A tyrosine flanked by two prolines sits in a loop of the target, methionyl-tRNA formyltransferase from Bacteroidota. The starting design, a 65-residue minibinder, lies across this loop and the surface around it.

Target sequence: MDAGQLRIVYMGTPDFAVEPLRRLVEGGYHVVGVVTVPDKPAGRGLKVQESAVKRYATQALPEVPLLQPVKLKDPTFVEAFRALSPDLAVVVAFRMLPEVIWAMPELGTFNLHASLLPQYRGAAPINWAVINGETETGVTTFLLNREIDCGAILMQRRLPISGTDTAGTVHDALMELGAGLVLETVDALAAGTVRPVVQPDAAESRLKPAPKIFKEDCRLVGEGKNWRDYPVRGLYDKIRGLSPYPGAWCGFRETTMKVLAAHCEAFSAGEVPQTADFDSDGRQYLRVACADGWLYVDRLQVAGKRAMETEEFLRGYRF

Starting binder: MEFDVELTEEEFKDFLLHLKDIFGATEEELEVLKDEFERLKKEGDEDDFTEYSRKGFLFYIKPKR

Nothing here is measured: the structures are predicted, and every effect on binding is a computational judgment of the modelled interface.

The tyrosine is target Y245, and binder F3, F15, H18, F23 and F59 gather around it. The binder's first helix also runs past target K258 and G304 to A307, while its second strand reaches target K40.

## Position 51

What happens when E51→M replaces an acid in the binder's second strand? The modelled interface improves, and this mutant becomes the best design so far.

The glutamate forms a salt bridge with target K40. Methionine gives that up but still lies against K40 and also reaches target V37. A flexible nonpolar side chain plausibly suits the valine and the lysine's hydrocarbon stem. Changes elsewhere may contribute: binder D21 gains a hydrogen bond to target Q301, while salt bridges to target K212 and K215 disappear.

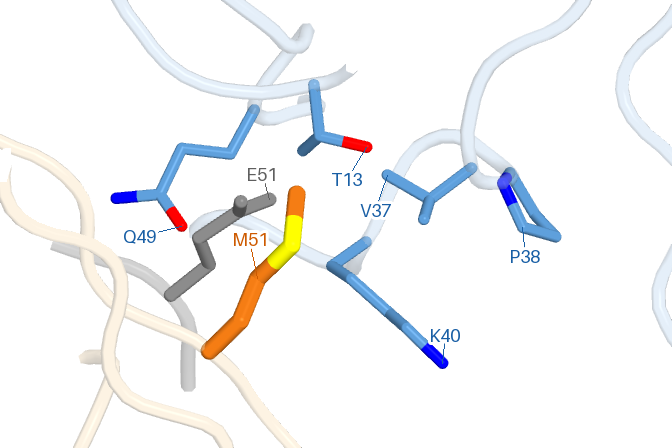
E51→M, with the old side chain in gray, the new one in orange, and target T13, V37, P38, K40 and Q49 in blue. Only one of the repeated predictions is pictured each time, with dashes for its possible hydrogen bonds; the text goes by what most predictions agree on, which may be fewer bonds.

## Positions 49 and 60

How does the binder fare with F49→I in a loop and Y60→I in its third strand? Predicted binding is weaker, so both mutations are dropped.

Binder F49 rests against target K40 and hydrogen-bonds to it through the backbone, while Y60 only grazes target T13, V37 and R95. Neither isoleucine keeps a lasting contact. The shorter, branched side chains may lack the reach, though the two effects cannot be separated.

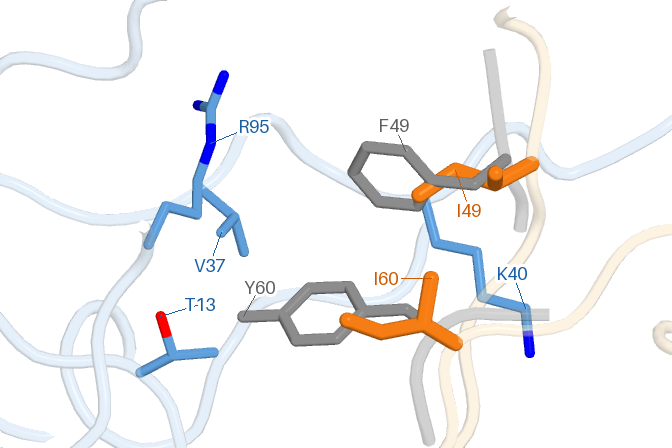
F49→I and Y60→I beside target T13, V37, K40 and R95.

## Position 4

Does lengthening an acid in the binder's first strand, D4→E, matter? The mutation is predicted to be neutral, and D4 stays.

Both residues make a backbone hydrogen bond to target K212. Glutamate adds a salt bridge to target R95, perhaps worth little because water competes for the charges.

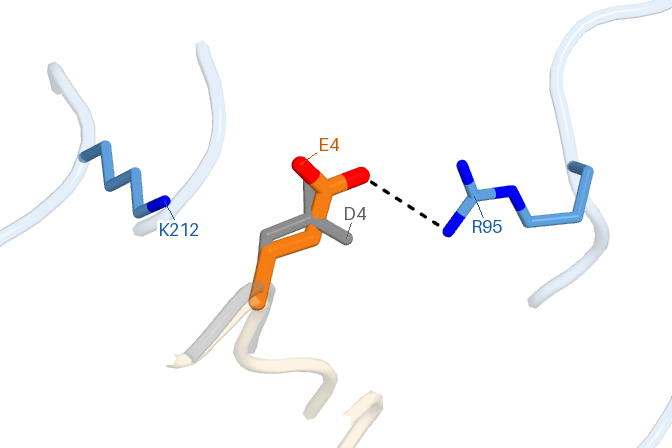
D4→E with target R95 and K212.

## Positions 3 and 55

What follows from F3→W in the binder's first strand, together with K55→H in a loop? The result is a predicted loss, and neither is kept.

Phenylalanine touches target Y245, and the larger tryptophan extends to target N127, I213 and P246 as well. Meanwhile, position 55 loses its backbone hydrogen bond to target D15, and the histidine only skims the surface. Either that loss or the added bulk could be responsible.

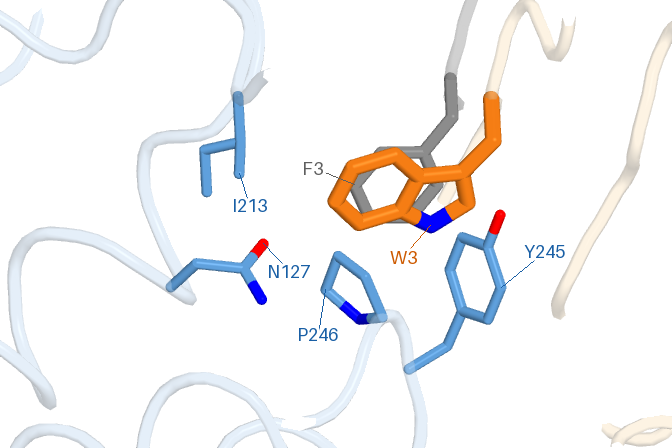
F3→W among target N127, I213, Y245 and P246.

## Position 28

How does E28→Y, in the binder's second helix, affect the interface? Predicted binding is about the same, so E28 remains.

A salt bridge to target K47 gives way to a glancing contact with target A42, which suggests that this charge pair contributes little.

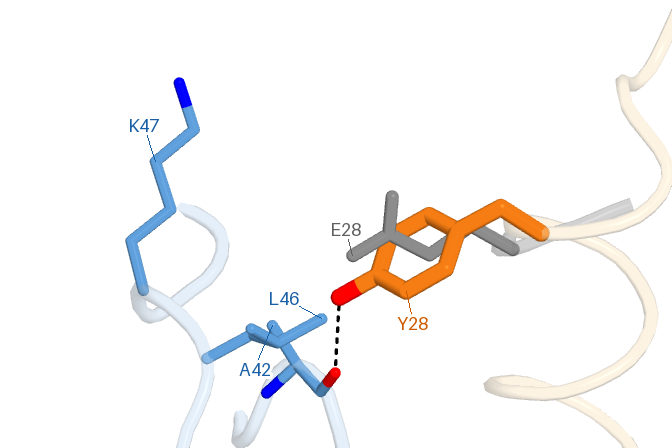
E28→Y near target A42, L46 and K47.

## Position 4 again

What does an aromatic ring do in the binder's first strand, with D4→Y? It is predicted to be deleterious and is set aside.

The backbone hydrogen bond to target K212 survives, and the ring finds no new partner. Binder G56 loses its bond to target D15, but neutral mutants lose that too. Since glutamate is tolerated here, a negative charge may be useful near target K212 and R95.

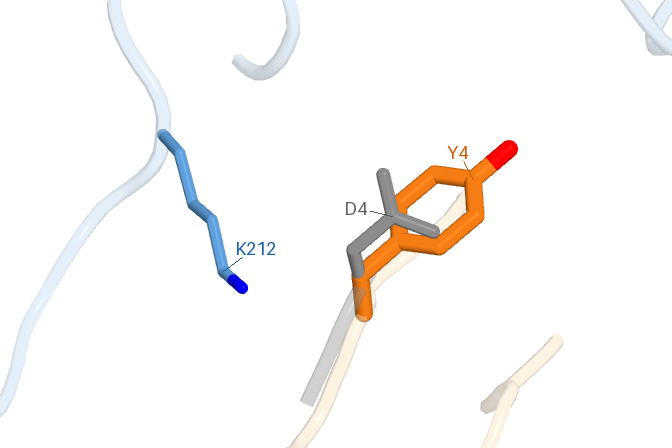
D4→Y next to target K212.

## Positions 35 and 49

What comes of pairing D35→E in the binder's second helix with F49→Y in a loop? The pair is predicted to boost binding, and both join M51 in the best design so far.

Aspartate has no stable partner, whereas the longer glutamate reaches target R44 and forms a salt bridge. Tyrosine preserves the phenylalanine's contacts with target K40, and neighbouring binder D48 gains a salt bridge to that lysine. Better pairing with this basic loop is a likely explanation, but neither mutation can be credited alone.

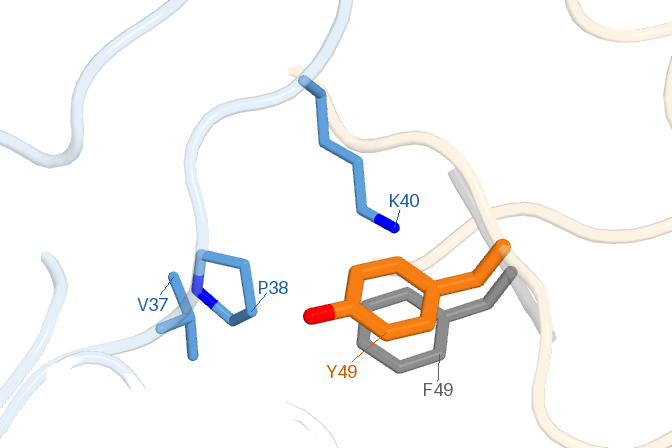
F49→Y alongside target V37, P38 and K40.

## Position 60

Does a positive charge in the binder's third strand, Y60→R, make a difference? The modelled interface is about as good as before, and Y60 is retained.

Tyrosine merely brushes target T13 and V37, and arginine makes no persistent contact. The position appears to be peripheral.

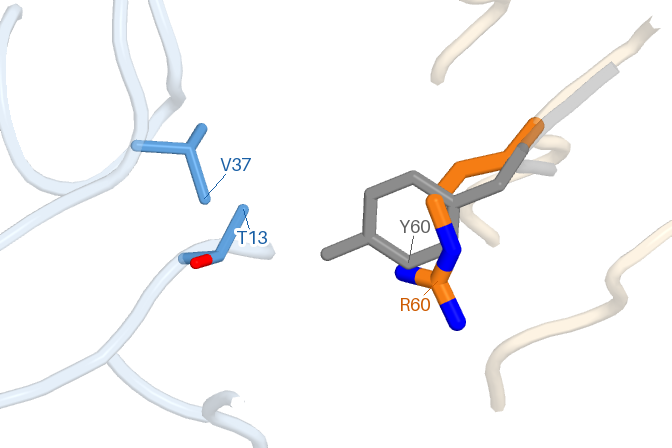
Y60→R with target T13 and V37.

## Position 56

What if a binder loop acquires a long side chain through G56→K? This is a predicted gain, and K56 is carried forward.

Glycine offers a backbone hydrogen bond to target H171. Lysine trades it for contact with target D15 and M175. Its hydrocarbon stem probably covers surface that glycine cannot, and its charge may suit the acidic D15, although no salt bridge appears.

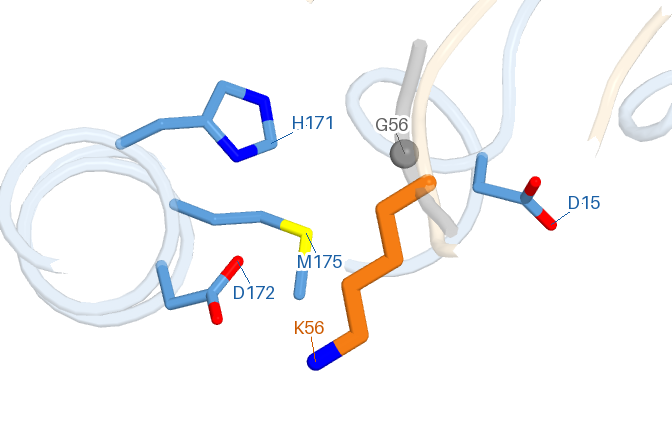
G56→K amid target D15, H171, D172 and M175.

## Position 23

How does the binder's first helix respond to F23→R? The modelled interface deteriorates sharply, and the mutant is discarded.

Phenylalanine sits against target P244 and Y245, while arginine hardly reaches P244. Binder H18 also loses its hydrogen bonds to target K258 and the P244 backbone. A charged group seems a poor replacement for a ring against these two rings, and the disturbance apparently spreads to nearby polar contacts.

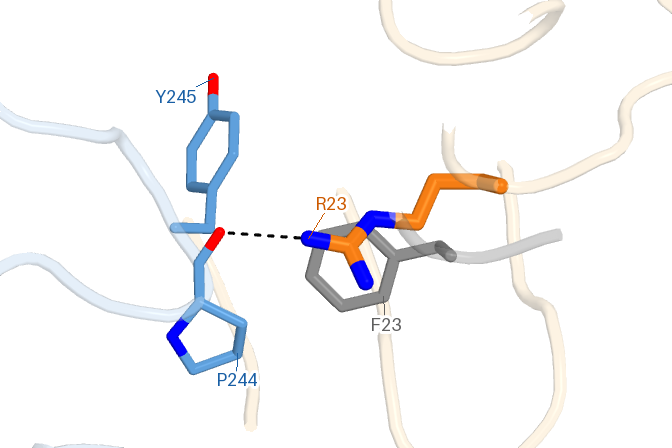
F23→R beside target P244 and Y245.

## Position 59

What does adding a hydroxyl, F59→Y, do in the binder's third strand? Predicted binding is far weaker, so F59 stays.

Either ring contacts target Y245, so the local contacts do not explain the size of the effect. Elsewhere, binder I22 parts from target P244, D21 no longer rests against target A307, and D48 loses its salt bridge to target K40. The hydroxyl may be hard to accommodate in a snug nonpolar space, shifting the binder.

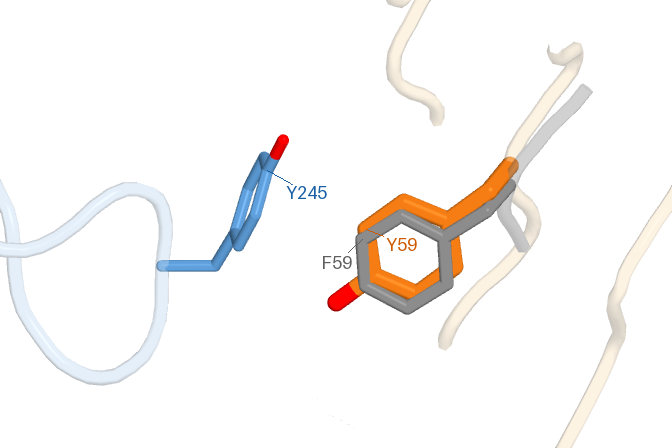
F59→Y with target Y245.

## Positions 2 and 35

What is the effect of E2→L in the binder's first strand plus E35→Y in its second helix? Together they are predicted to diminish binding, and both glutamates remain.

Leucine keeps contact with target A93 but loses target P14. Tyrosine lies against target G43 and R44 without the hydrogen bond that E35 now makes to the R44 backbone. Either loss could matter, as could removing negative charge.

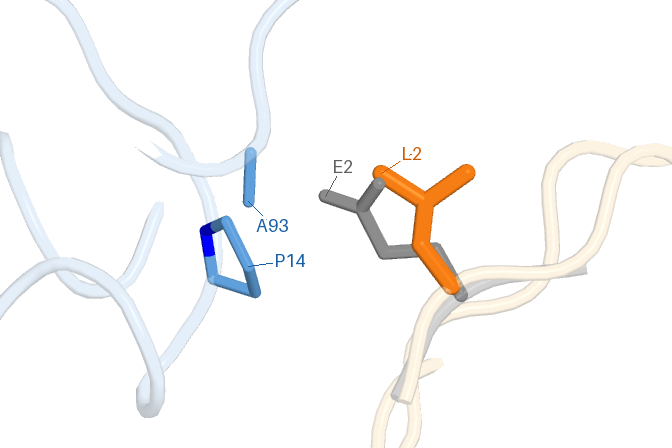
E2→L near target P14 and A93.

## Positions 2 and 59

How do the binder's strands take the branched side chains of E2→V and F59→I? The predicted loss is large, and neither mutation is adopted.

Valine, like leucine, touches target A93 but not P14. Isoleucine still meets target Y245, yet binder V5 loses contact with that tyrosine, and M1 with target I126. Given the result of F59→Y, a need for phenylalanine's exact shape is plausible, though this mutant does not isolate it.

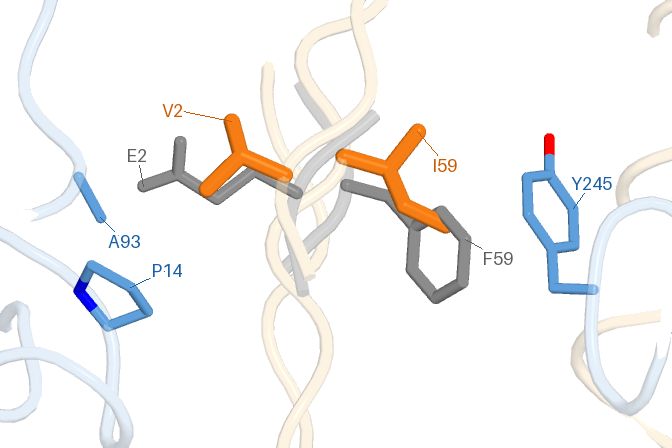
E2→V and F59→I with target P14, A93 and Y245.

## Position 3

What does an extra hydroxyl do in the binder's first strand, with F3→Y? It is predicted to be neutral, and F3 is kept.

The ring still contacts target N127 and Y245, and it gains hydrogen bonds to N127 and the Y245 backbone. These may only repay the cost of taking the hydroxyl out of water, or be offset as binder I22 leaves target P244.

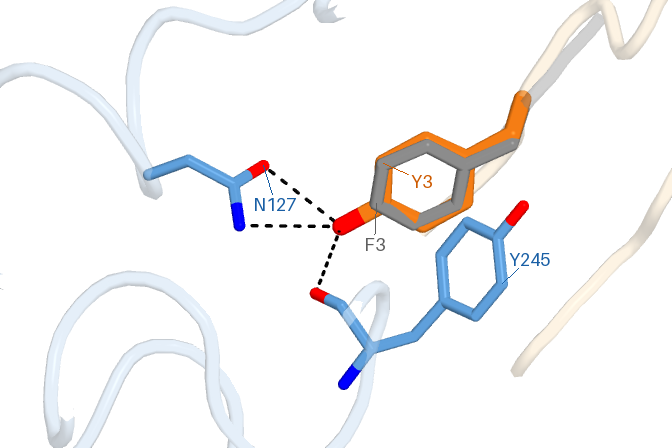
F3→Y next to target N127 and Y245.

## Position 11

Does shortening an acid in the binder's first helix, E11→D, change anything? Predicted binding is essentially unchanged, as is the best design so far.

Glutamate makes only faint contact with target K215, while aspartate forms a salt bridge to it. Binder I22 again loses touch with target P244, which may cancel any small benefit.

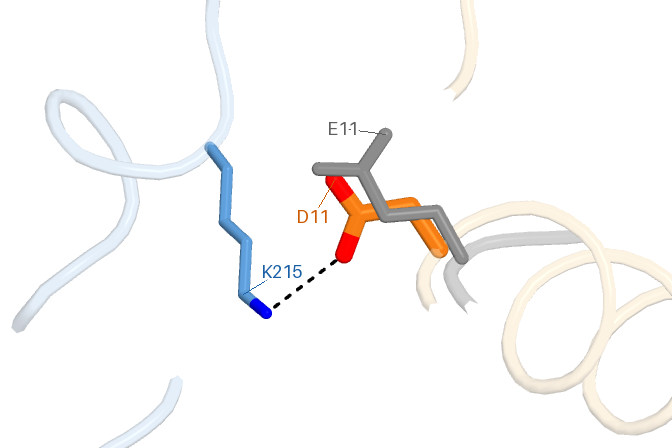
E11→D beside target K215.

## What the target wants

The best design overall carries D35→E, F49→Y, E51→M and G56→K. Its predicted binding is far stronger than that of the starting design, and its interface is modelled with confidence.

Final binder: MEFDVELTEEEFKDFLLHLKDIFGATEEELEVLKEEFERLKKEGDEDDYTMYSRKKFLFYIKPKR

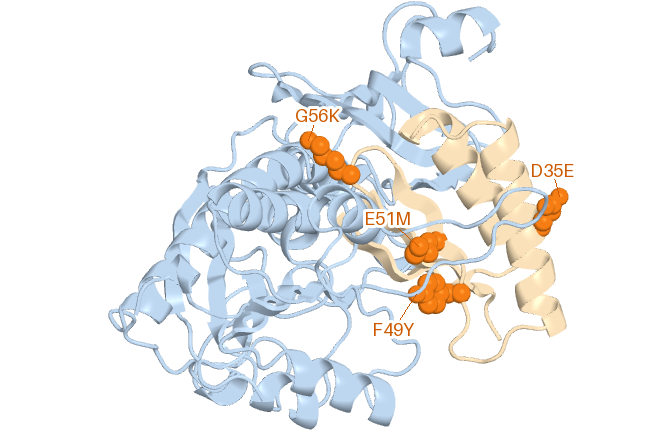
The final complex, with the target in pale blue, the binder in pale orange and the side chains that differ from the start as orange spheres.

The predictions favor a nonpolar, largely aromatic cluster around target P244 and Y245, supplied by binder F3, V5, F15, I22, F23, F57 and F59. Phenylalanine is the best residue tried at positions 23 and 59, while position 3 also accepts tyrosine. Beside the cluster, binder D14, H18 and D21 make polar contacts with target K258, Q301 and nearby backbone, though no mutant tests them directly.

The predicted gains lie outside this cluster. They favor methionine at binder position 51 against target V37 and K40, lysine at 56 against target D15 and M175, and glutamate at 35 together with tyrosine at 49 along the target's K40 to R44 loop.

The predictions argue most strongly against arginine at binder position 23 and tyrosine at 59, and they also disfavor tyrosine in place of an acid at 4. Isoleucine at 49 or 59, tryptophan at 3 and nonpolar residues at 2 are suspect, but appear only in paired mutations. An extra salt bridge or hydrogen bond, as at binder positions 3, 4 and 11, does not by itself ensure stronger predicted binding.